# Fitting a Minibinder to a Universal Stress Protein

A proline ends the target's chain, its rigid ring sitting just beyond a strand that a binder can pair with. The target is a universal stress protein from an unclassified Colwellia, possibly just one domain of it, and we approach it with a 63-residue minibinder. Every structure and change in binding here is a prediction; nothing has been measured.

Here is the target: MDKPMYIVGIDGSEWAKRALERAILLAEKTGAKVKLVQVINPILSEPFVVDGGIVPMIKNEDEKKIALNMLSFLRDQYKQSNVHLDSEVLRGDPAEILHDKTKTEHANMLFVGRRGRSPLSEIIVGSVSNKLAHSIGIPIVLVP

And our starting binder: DSELLRLLRELMEIQEEKNDEPLIVITPKAIYLVTPDGEVIIEVFDKDGRVVKRIVKRLEANQ

This is the structural model for those sequences.
Amino acid sequence: MDKPMYIVGIDGSEWAKRALERAILLAEKTGAKVKLVQVINPILSEPFVVDGGIVPMIKNEDEKKIALNMLSFLRDQYKQSNVHLDSEVLRGDPAEILHDKTKTEHANMLFVGRRGRSPLSEIIVGSVSNKLAHSIGIPIVLVP
Amino acid sequence: DSELLRLLRELMEIQEEKNDEPLIVITPKAIYLVTPDGEVIIEVFDKDGRVVKRIVKRLEANQ
Repeated sequence: MDKPMYIVGIDGSEWAKRALERAILLAEKTGAKVKLVQVINPILSEPFVVDGGIVPMIKNEDEKKIALNMLSFLRDQYKQSNVHLDSEVLRGDPAEILHDKTKTEHANMLFVGRRGRSPLSEIIVGSVSNKLAHSIGIPIVLVP
Repeated sequence: DSELLRLLRELMEIQEEKNDEPLIVITPKAIYLVTPDGEVIIEVFDKDGRVVKRIVKRLEANQ
């Protein structure tokens, strides 16, 4: 009933991989469940206009397949761990999606890479950090 | 907050020797910067989100 839940933001970076490692190792000590959440940012996926047409960057179906393959790869690295692992691919603004997911899953901690493609890692300095912390309401761990 | 400090101690013990960047933990009340050598810098927020106090502590190893 009362197992903690850790959410890990996944973006394909080495920082996110280390964030997952830290979350798993802590979960082994605390009994927490871990959920990997990869957010596909539609801004990176939106077609952009060049002279004479619209050029899509990557089709939505291919993005989801790539994301699912990455999550499968990461989960396989921890198949020997007794920590309960779930994963999910979502589409949207990473900060908004992770915020909403922490609320709906009743997460106790959010783990993200200190750097990477996530807006969280880019804006975690100064007054922006405070607004994010108040909005989310749980500890946010930025793993180097 | 003793529960958070305990969790920070556990996270510190899981460190790579090549990475000298601090682990950063952000909460509504403070930012915690945990160095690889066990020092914690705590920057406490006021109601407007400004850092108004800085506290330095050393995490004790639990082994």

That proline is the target's Pro144. Nearby, binder Ile24 and Ile26 form backbone hydrogen bonds with target Leu142 and Ile140, while the binder's first helix lies against target Arg22, Leu25, Leu26 and Lys29. Every mutation is in the binder, and each variant is built on and compared with the current lead.

## The paired strand and neighboring helix

We begin with serine in place of Leu7, phenylalanine in place of Val25 and valine in place of Ile26. The originals touch target Leu26, Val141, and Ser129 and Ile140, respectively. Predicted binding is far weaker, so we keep the starting design. No reliable pose emerges to explain why.

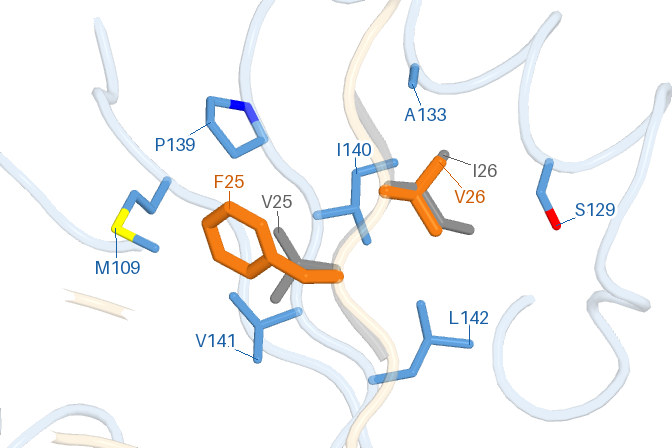
Valine in place of Ile26 and phenylalanine in place of Val25 near target Ile140 and Val141, with old side chains gray, new ones orange and target residues blue. Throughout, dashed lines are the polar contacts of just the one model drawn; only those that persist from model to model count as bonds in the text.

Next comes leucine in place of both Glu10 and Lys18, with valine in place of Leu23. Glu10 touches target Leu26 and forms a salt bridge with Lys29, Lys18 has no steady partner, and Leu23 rests on target Val141, Val143 and Pro144. Predicted affinity increases, making this the current lead. Leu10 keeps both neighbors, Val23 makes only light contact, and Leu18 reaches target Arg22 and Leu25. Binder Gln15 also gains a hydrogen bond to that arginine. Broader nonpolar contact between the helices plausibly helps, since even arginine offers a hydrocarbon stalk.

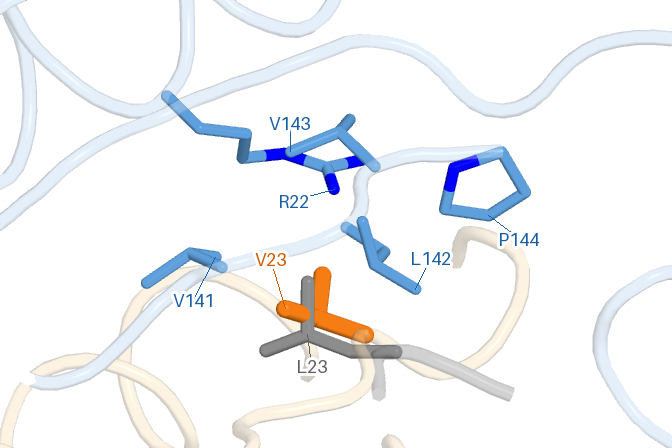
Valine in place of Leu23, near target Val141, Val143 and Pro144.

Now take isoleucine in place of Val25, glutamine in place of Leu33 and glutamate in place of Val51. Only Val25 has a steady partner, target Val141. The predicted loss is large, and the lead stands. Ile25 merely grazes the target strand, suggesting a poor fit, though the other mutations might disturb the binder's fold.

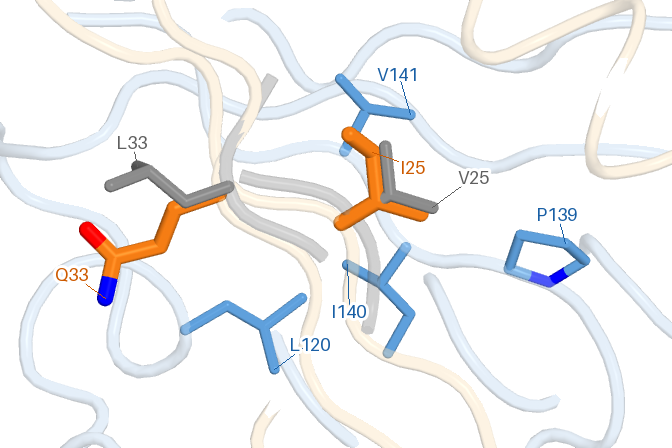
Isoleucine in place of Val25 and glutamine in place of Leu33, with target Pro139 through Val141.

We try arginine in place of Gln15, valine in place of Ile24 and tyrosine in place of Phe45. On the target, the glutamine bonds to Arg22, the isoleucine contacts Arg114 and Leu142, and the phenylalanine meets Asn130. The calculation disfavors this variant. Tyr45 keeps its contact, but Arg15 loses the hydrogen bond and Val24 retains only backbone pairing. The lost packing may contribute.

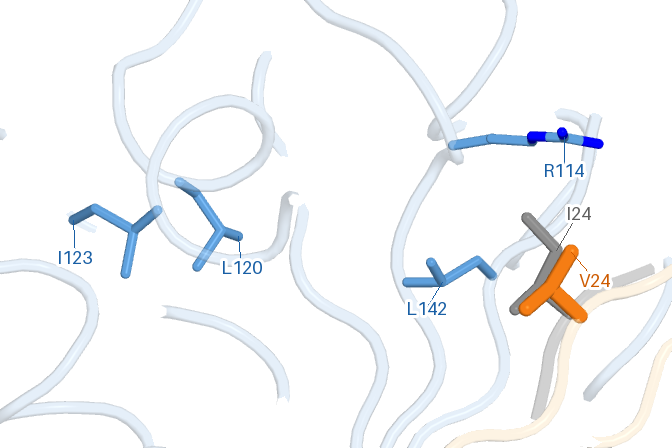
Valine in place of Ile24, near target Arg114 and Leu142.

## The loops flanking the strand

Consider aspartate in place of Glu21, leucine in place of Ile26 and serine in place of Ile31. Glu21 touches target Pro144; both isoleucines touch target Ser129, with Ile26 also meeting Leu142 and Ile140. Predicted affinity is about the same, so the lead stays. The Ser129 contacts disappear, but strand pairing survives and Asp21 gains a backbone hydrogen bond with target Arg22, perhaps compensating.

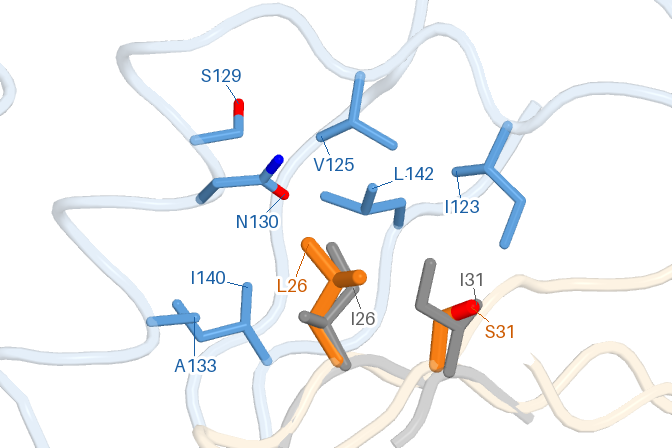
Leucine in place of Ile26 and serine in place of Ile31, near target Ser129 and Leu142.

Then comes glutamate in place of Asp20, methionine in place of Pro22 and phenylalanine in place of Ile24. Asp20 forms a salt bridge with target Arg22, Pro22 brushes target Pro144, and Ile24 meets target Arg114 and Leu142. Predicted binding is weaker. Phe24 keeps those partners and Glu20 keeps the bridge, but now lies near the target's Glu21. That repulsion may count against it, as may the loss of binder Gln15's hydrogen bond.

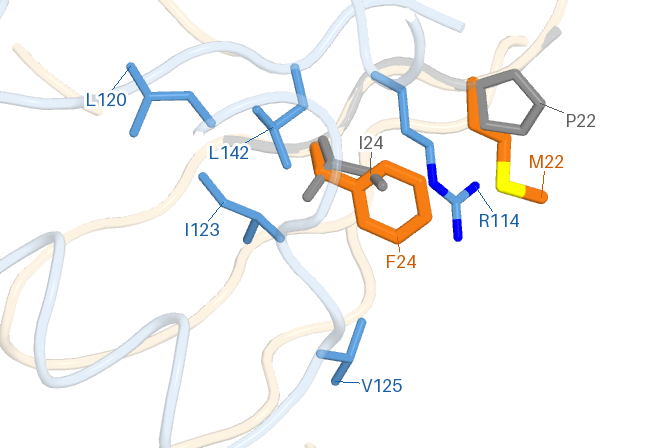
Phenylalanine in place of Ile24 and methionine in place of Pro22, near target Arg114 and Leu142.

What about tyrosine in place of Arg6, leucine in place of Ile26 and tyrosine in place of Pro28? Arg6 skims target Lys29 and Thr30, Ile26 sits as before, and Pro28 meets target Asn130, Ala133 and His134. Predicted binding hardly moves, and we keep the lead. Tyr28 still touches His134, and Leu26 stays paired while contacting target Ser129 and Ala133, so leucine seems an adequate substitute.

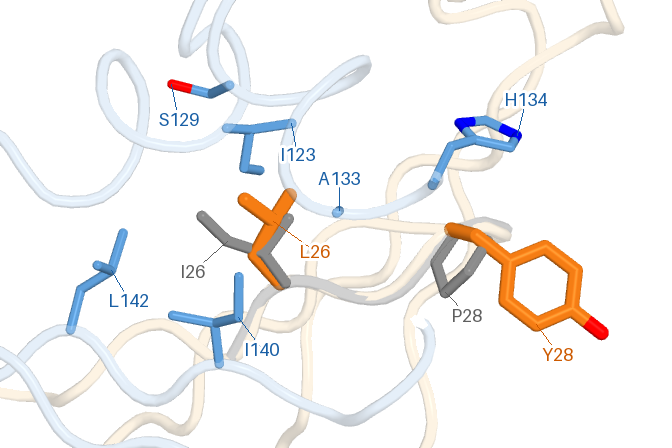
Leucine in place of Ile26 and tyrosine in place of Pro28, near target Ala133 and His134.

Now we put glutamine in place of Met12, alanine in place of Asp20 and threonine in place of Leu33. Only Asp20 steadily engages the target, through its bridge to Arg22. The calculation favors this variant, which becomes the current lead. Ala20 only grazes the arginine and the other two remain without partners, so the contacts leave the gain unexplained.

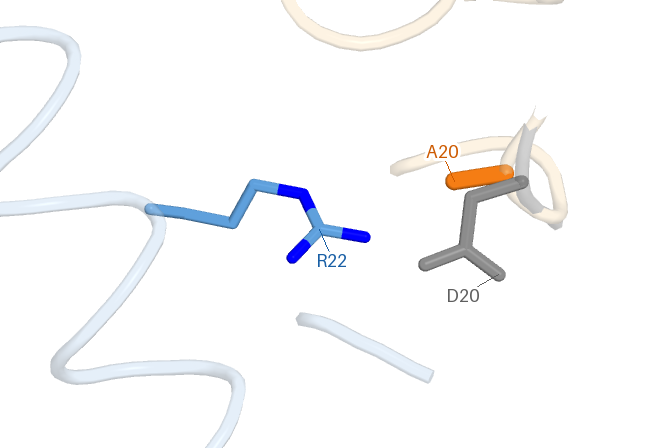
Alanine in place of Asp20, beside target Arg22.

## Contacts with the target's helices

Next is glycine in place of Leu18, isoleucine in place of Val23 and aspartate in place of Phe45. Leu18 covers target Arg22 and Leu25, Val23 brushes the target strand, and Phe45 lies against target Asn130. Predicted affinity decreases. Ile23 changes little, but Gly18 loses both partners and Asp45 scarcely reaches the asparagine. Removing two large nonpolar side chains is the likely cost.

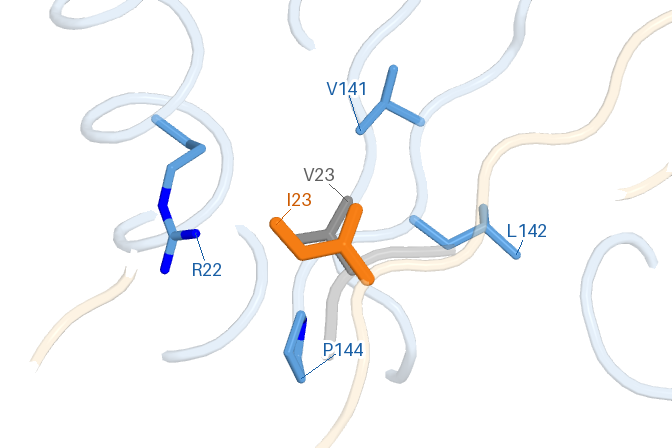
Isoleucine in place of Val23, near target Arg22, Val141 and Pro144.

Suppose we use leucine in place of Gln15 and serine in place of both Val25 and Phe45, which contact target Arg22, Val141 and Asn130, respectively. Predicted affinity is far lower. Leu15 and Ser25 make only glancing contact, Ser45 has no steady partner, and binder Pro28 loses its backbone hydrogen bonds. Serine is probably too small and polar to replace that packing.

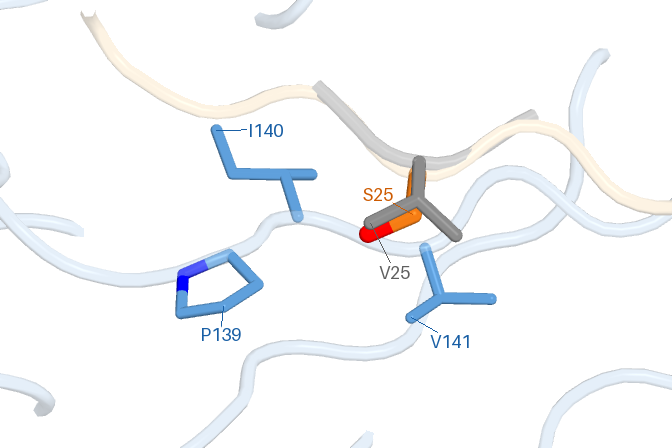
Serine in place of Val25, near target Pro139, Ile140 and Val141.

We turn to asparagine in place of Leu7, glycine in place of Gln15 and lysine in place of Ile31. Leu7 touches target Leu26 and Met109, Gln15 bonds to target Arg22, and Ile31 now lacks a steady partner. The result is a predicted gain, and we carry all three forward. Asn7 and Gly15 hardly reach the target, while binder Ile14 picks up target Arg22 and binder Pro28 picks up Gly137. The binder may settle more comfortably, but other contacts vanish, leaving the cause uncertain.

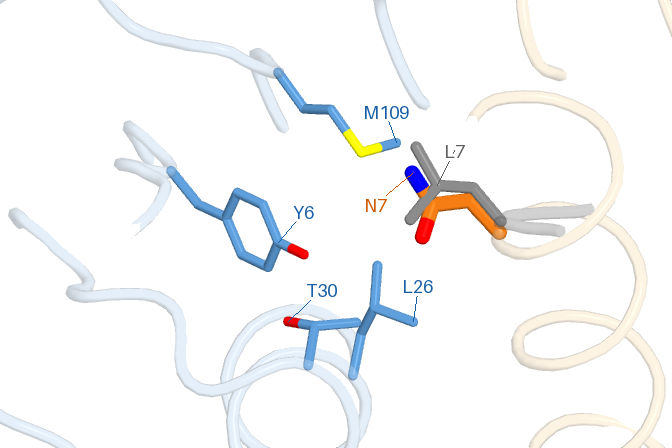
Asparagine in place of Leu7, near target Tyr6, Leu26, Thr30 and Met109.

## Side chains along and around the strand

Take arginine in place of Leu18, valine in place of Ile24 and phenylalanine in place of Ile26. Leu18 covers target Arg22 and Leu25; both isoleucines touch target Leu142, and Ile26 also meets target Ile124. Predicted binding weakens. The strand stays paired and Phe26 reaches target Ser129 and Asn130, but Arg18 keeps only Leu25. A positive charge may sit poorly beside the target's arginine.

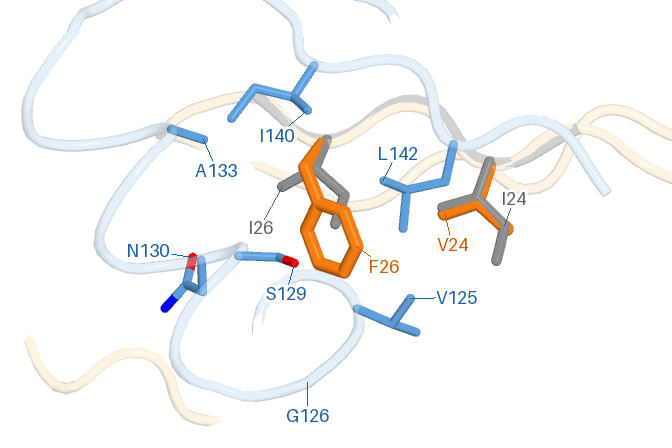
Phenylalanine in place of Ile26 and valine in place of Ile24, near target Ser129, Asn130 and Leu142.

Another variant has threonine in place of Ile26, glutamate in place of Pro28 and threonine in place of Asp48. Ile26 rests against target Ile124 and Leu142, Pro28 against target His134 and Gly137, and Asp48 has no steady partner. The calculation strongly disfavors it. Thr26 trades its packing for target Ala133, Glu28 makes little contact, and the binder shifts, shedding helix contacts. The original hydrophobic side chain and rigid proline may help hold its orientation.

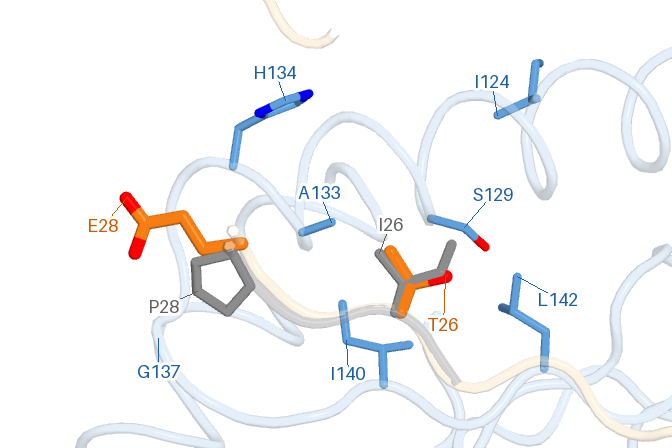
Threonine in place of Ile26 and glutamate in place of Pro28, near target Ala133, His134 and Leu142.

Now consider isoleucine in place of Val23, alanine in place of Pro28 and glutamate in place of Asp48. Val23 touches target Val143 and Pro144; the others start as just described. Predicted affinity is essentially unchanged, and the lead remains. Ile23 meets target Val141 and Val143, and Ala28 retains target His134, apparently preserving enough packing.

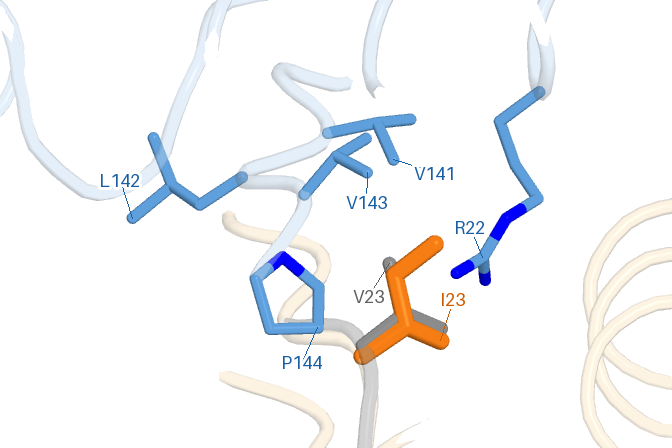
Isoleucine in place of Val23, near target Val141 and Val143.

We also try alanine in place of Leu10, leucine in place of Ile14 and isoleucine in place of Val23. Leu10 touches target Leu26 and Lys29, Ile14 spans those plus Arg22 and Leu25, and Val23 sits as before. Predicted binding is about level, so none is adopted. Leu14 keeps the same partners, and wider contact from Ile23 may offset the shorter reach of Ala10.

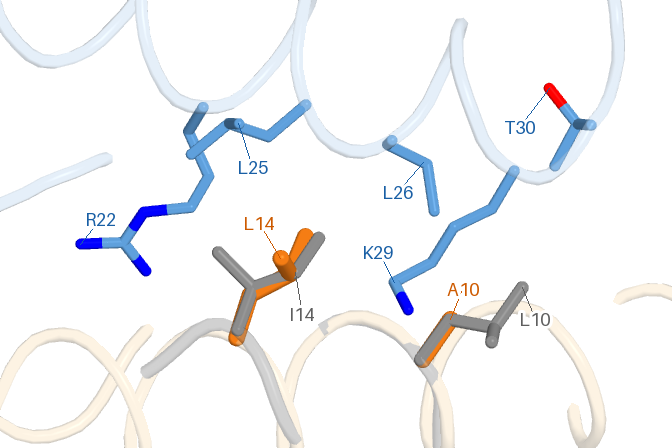
Leucine in place of Ile14 and alanine in place of Leu10, near target Leu25, Leu26 and Lys29.

Then we have valine in place of Leu18, methionine in place of Ile26 and asparagine in place of Phe45. Their target partners include Arg22, Ile124 and Asn130, respectively. Predicted affinity is lower. Met26 stays paired and touches target Ala133 and Leu142, but Val18 only skims the helix and Asn45 loses contact. Reduced packing is again a plausible cause.

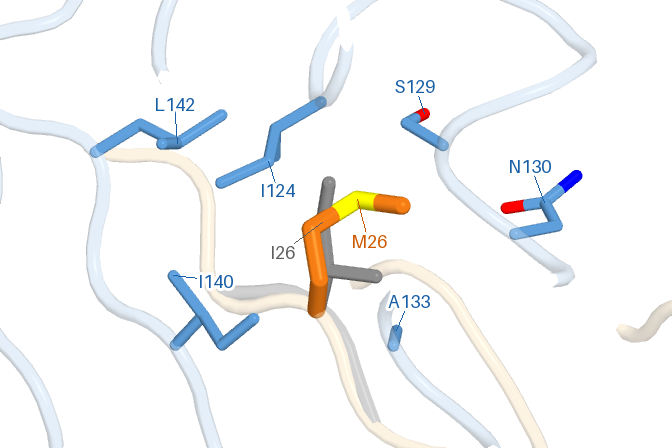
Methionine in place of Ile26, near target Ile124, Ala133 and Leu142.

## The whole interface

The best design is the eleventh variant, with far stronger predicted binding than the start and a confidently modelled interface. It carries Asn7, Leu10, Gln12, Gly15, Leu18, Ala20, Val23, Lys31 and Thr33.

Its sequence is: DSELLRNLRLLQEIGEELNAEPVIVITPKAKYTVTPDGEVIIEVFDKDGRVVKRIVKRLEANQ

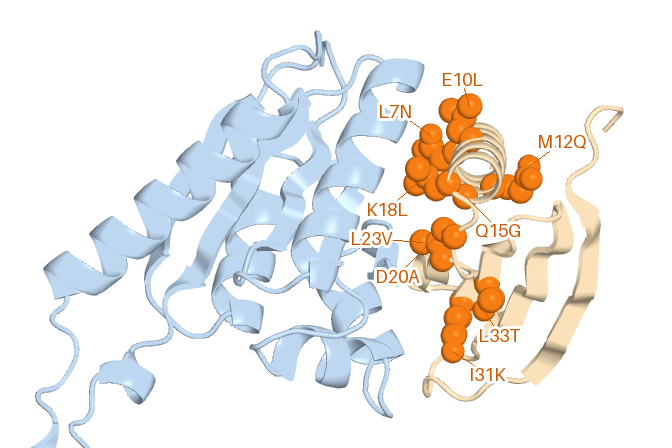
The final complex, with the target pale blue, the binder pale orange and side chains that differ from the start as orange spheres.

So what does this target want? Because mutations come in groups, lessons about single positions are inferences. The predictions favor a nonpolar binder strand paired with target Ile140 and Leu142: isoleucine at 24, valine at 25, and isoleucine or leucine at 26. Position 23 accepts valine or isoleucine.

On the binder's helix, they favor Leu11 against target Leu26, isoleucine or leucine at 14, and Leu18 across target Arg22 and Leu25. Binder Phe45 covers target Asn130, while salt bridges from binder positions 10 and 20 appear dispensable.

The predictions argue most against replacing Val25, since every variant doing so suffers a large loss. They also disfavor variants that shorten or charge position 18, replace Ile24 or Phe45, or combine a polar residue at 26 with an acid at 28.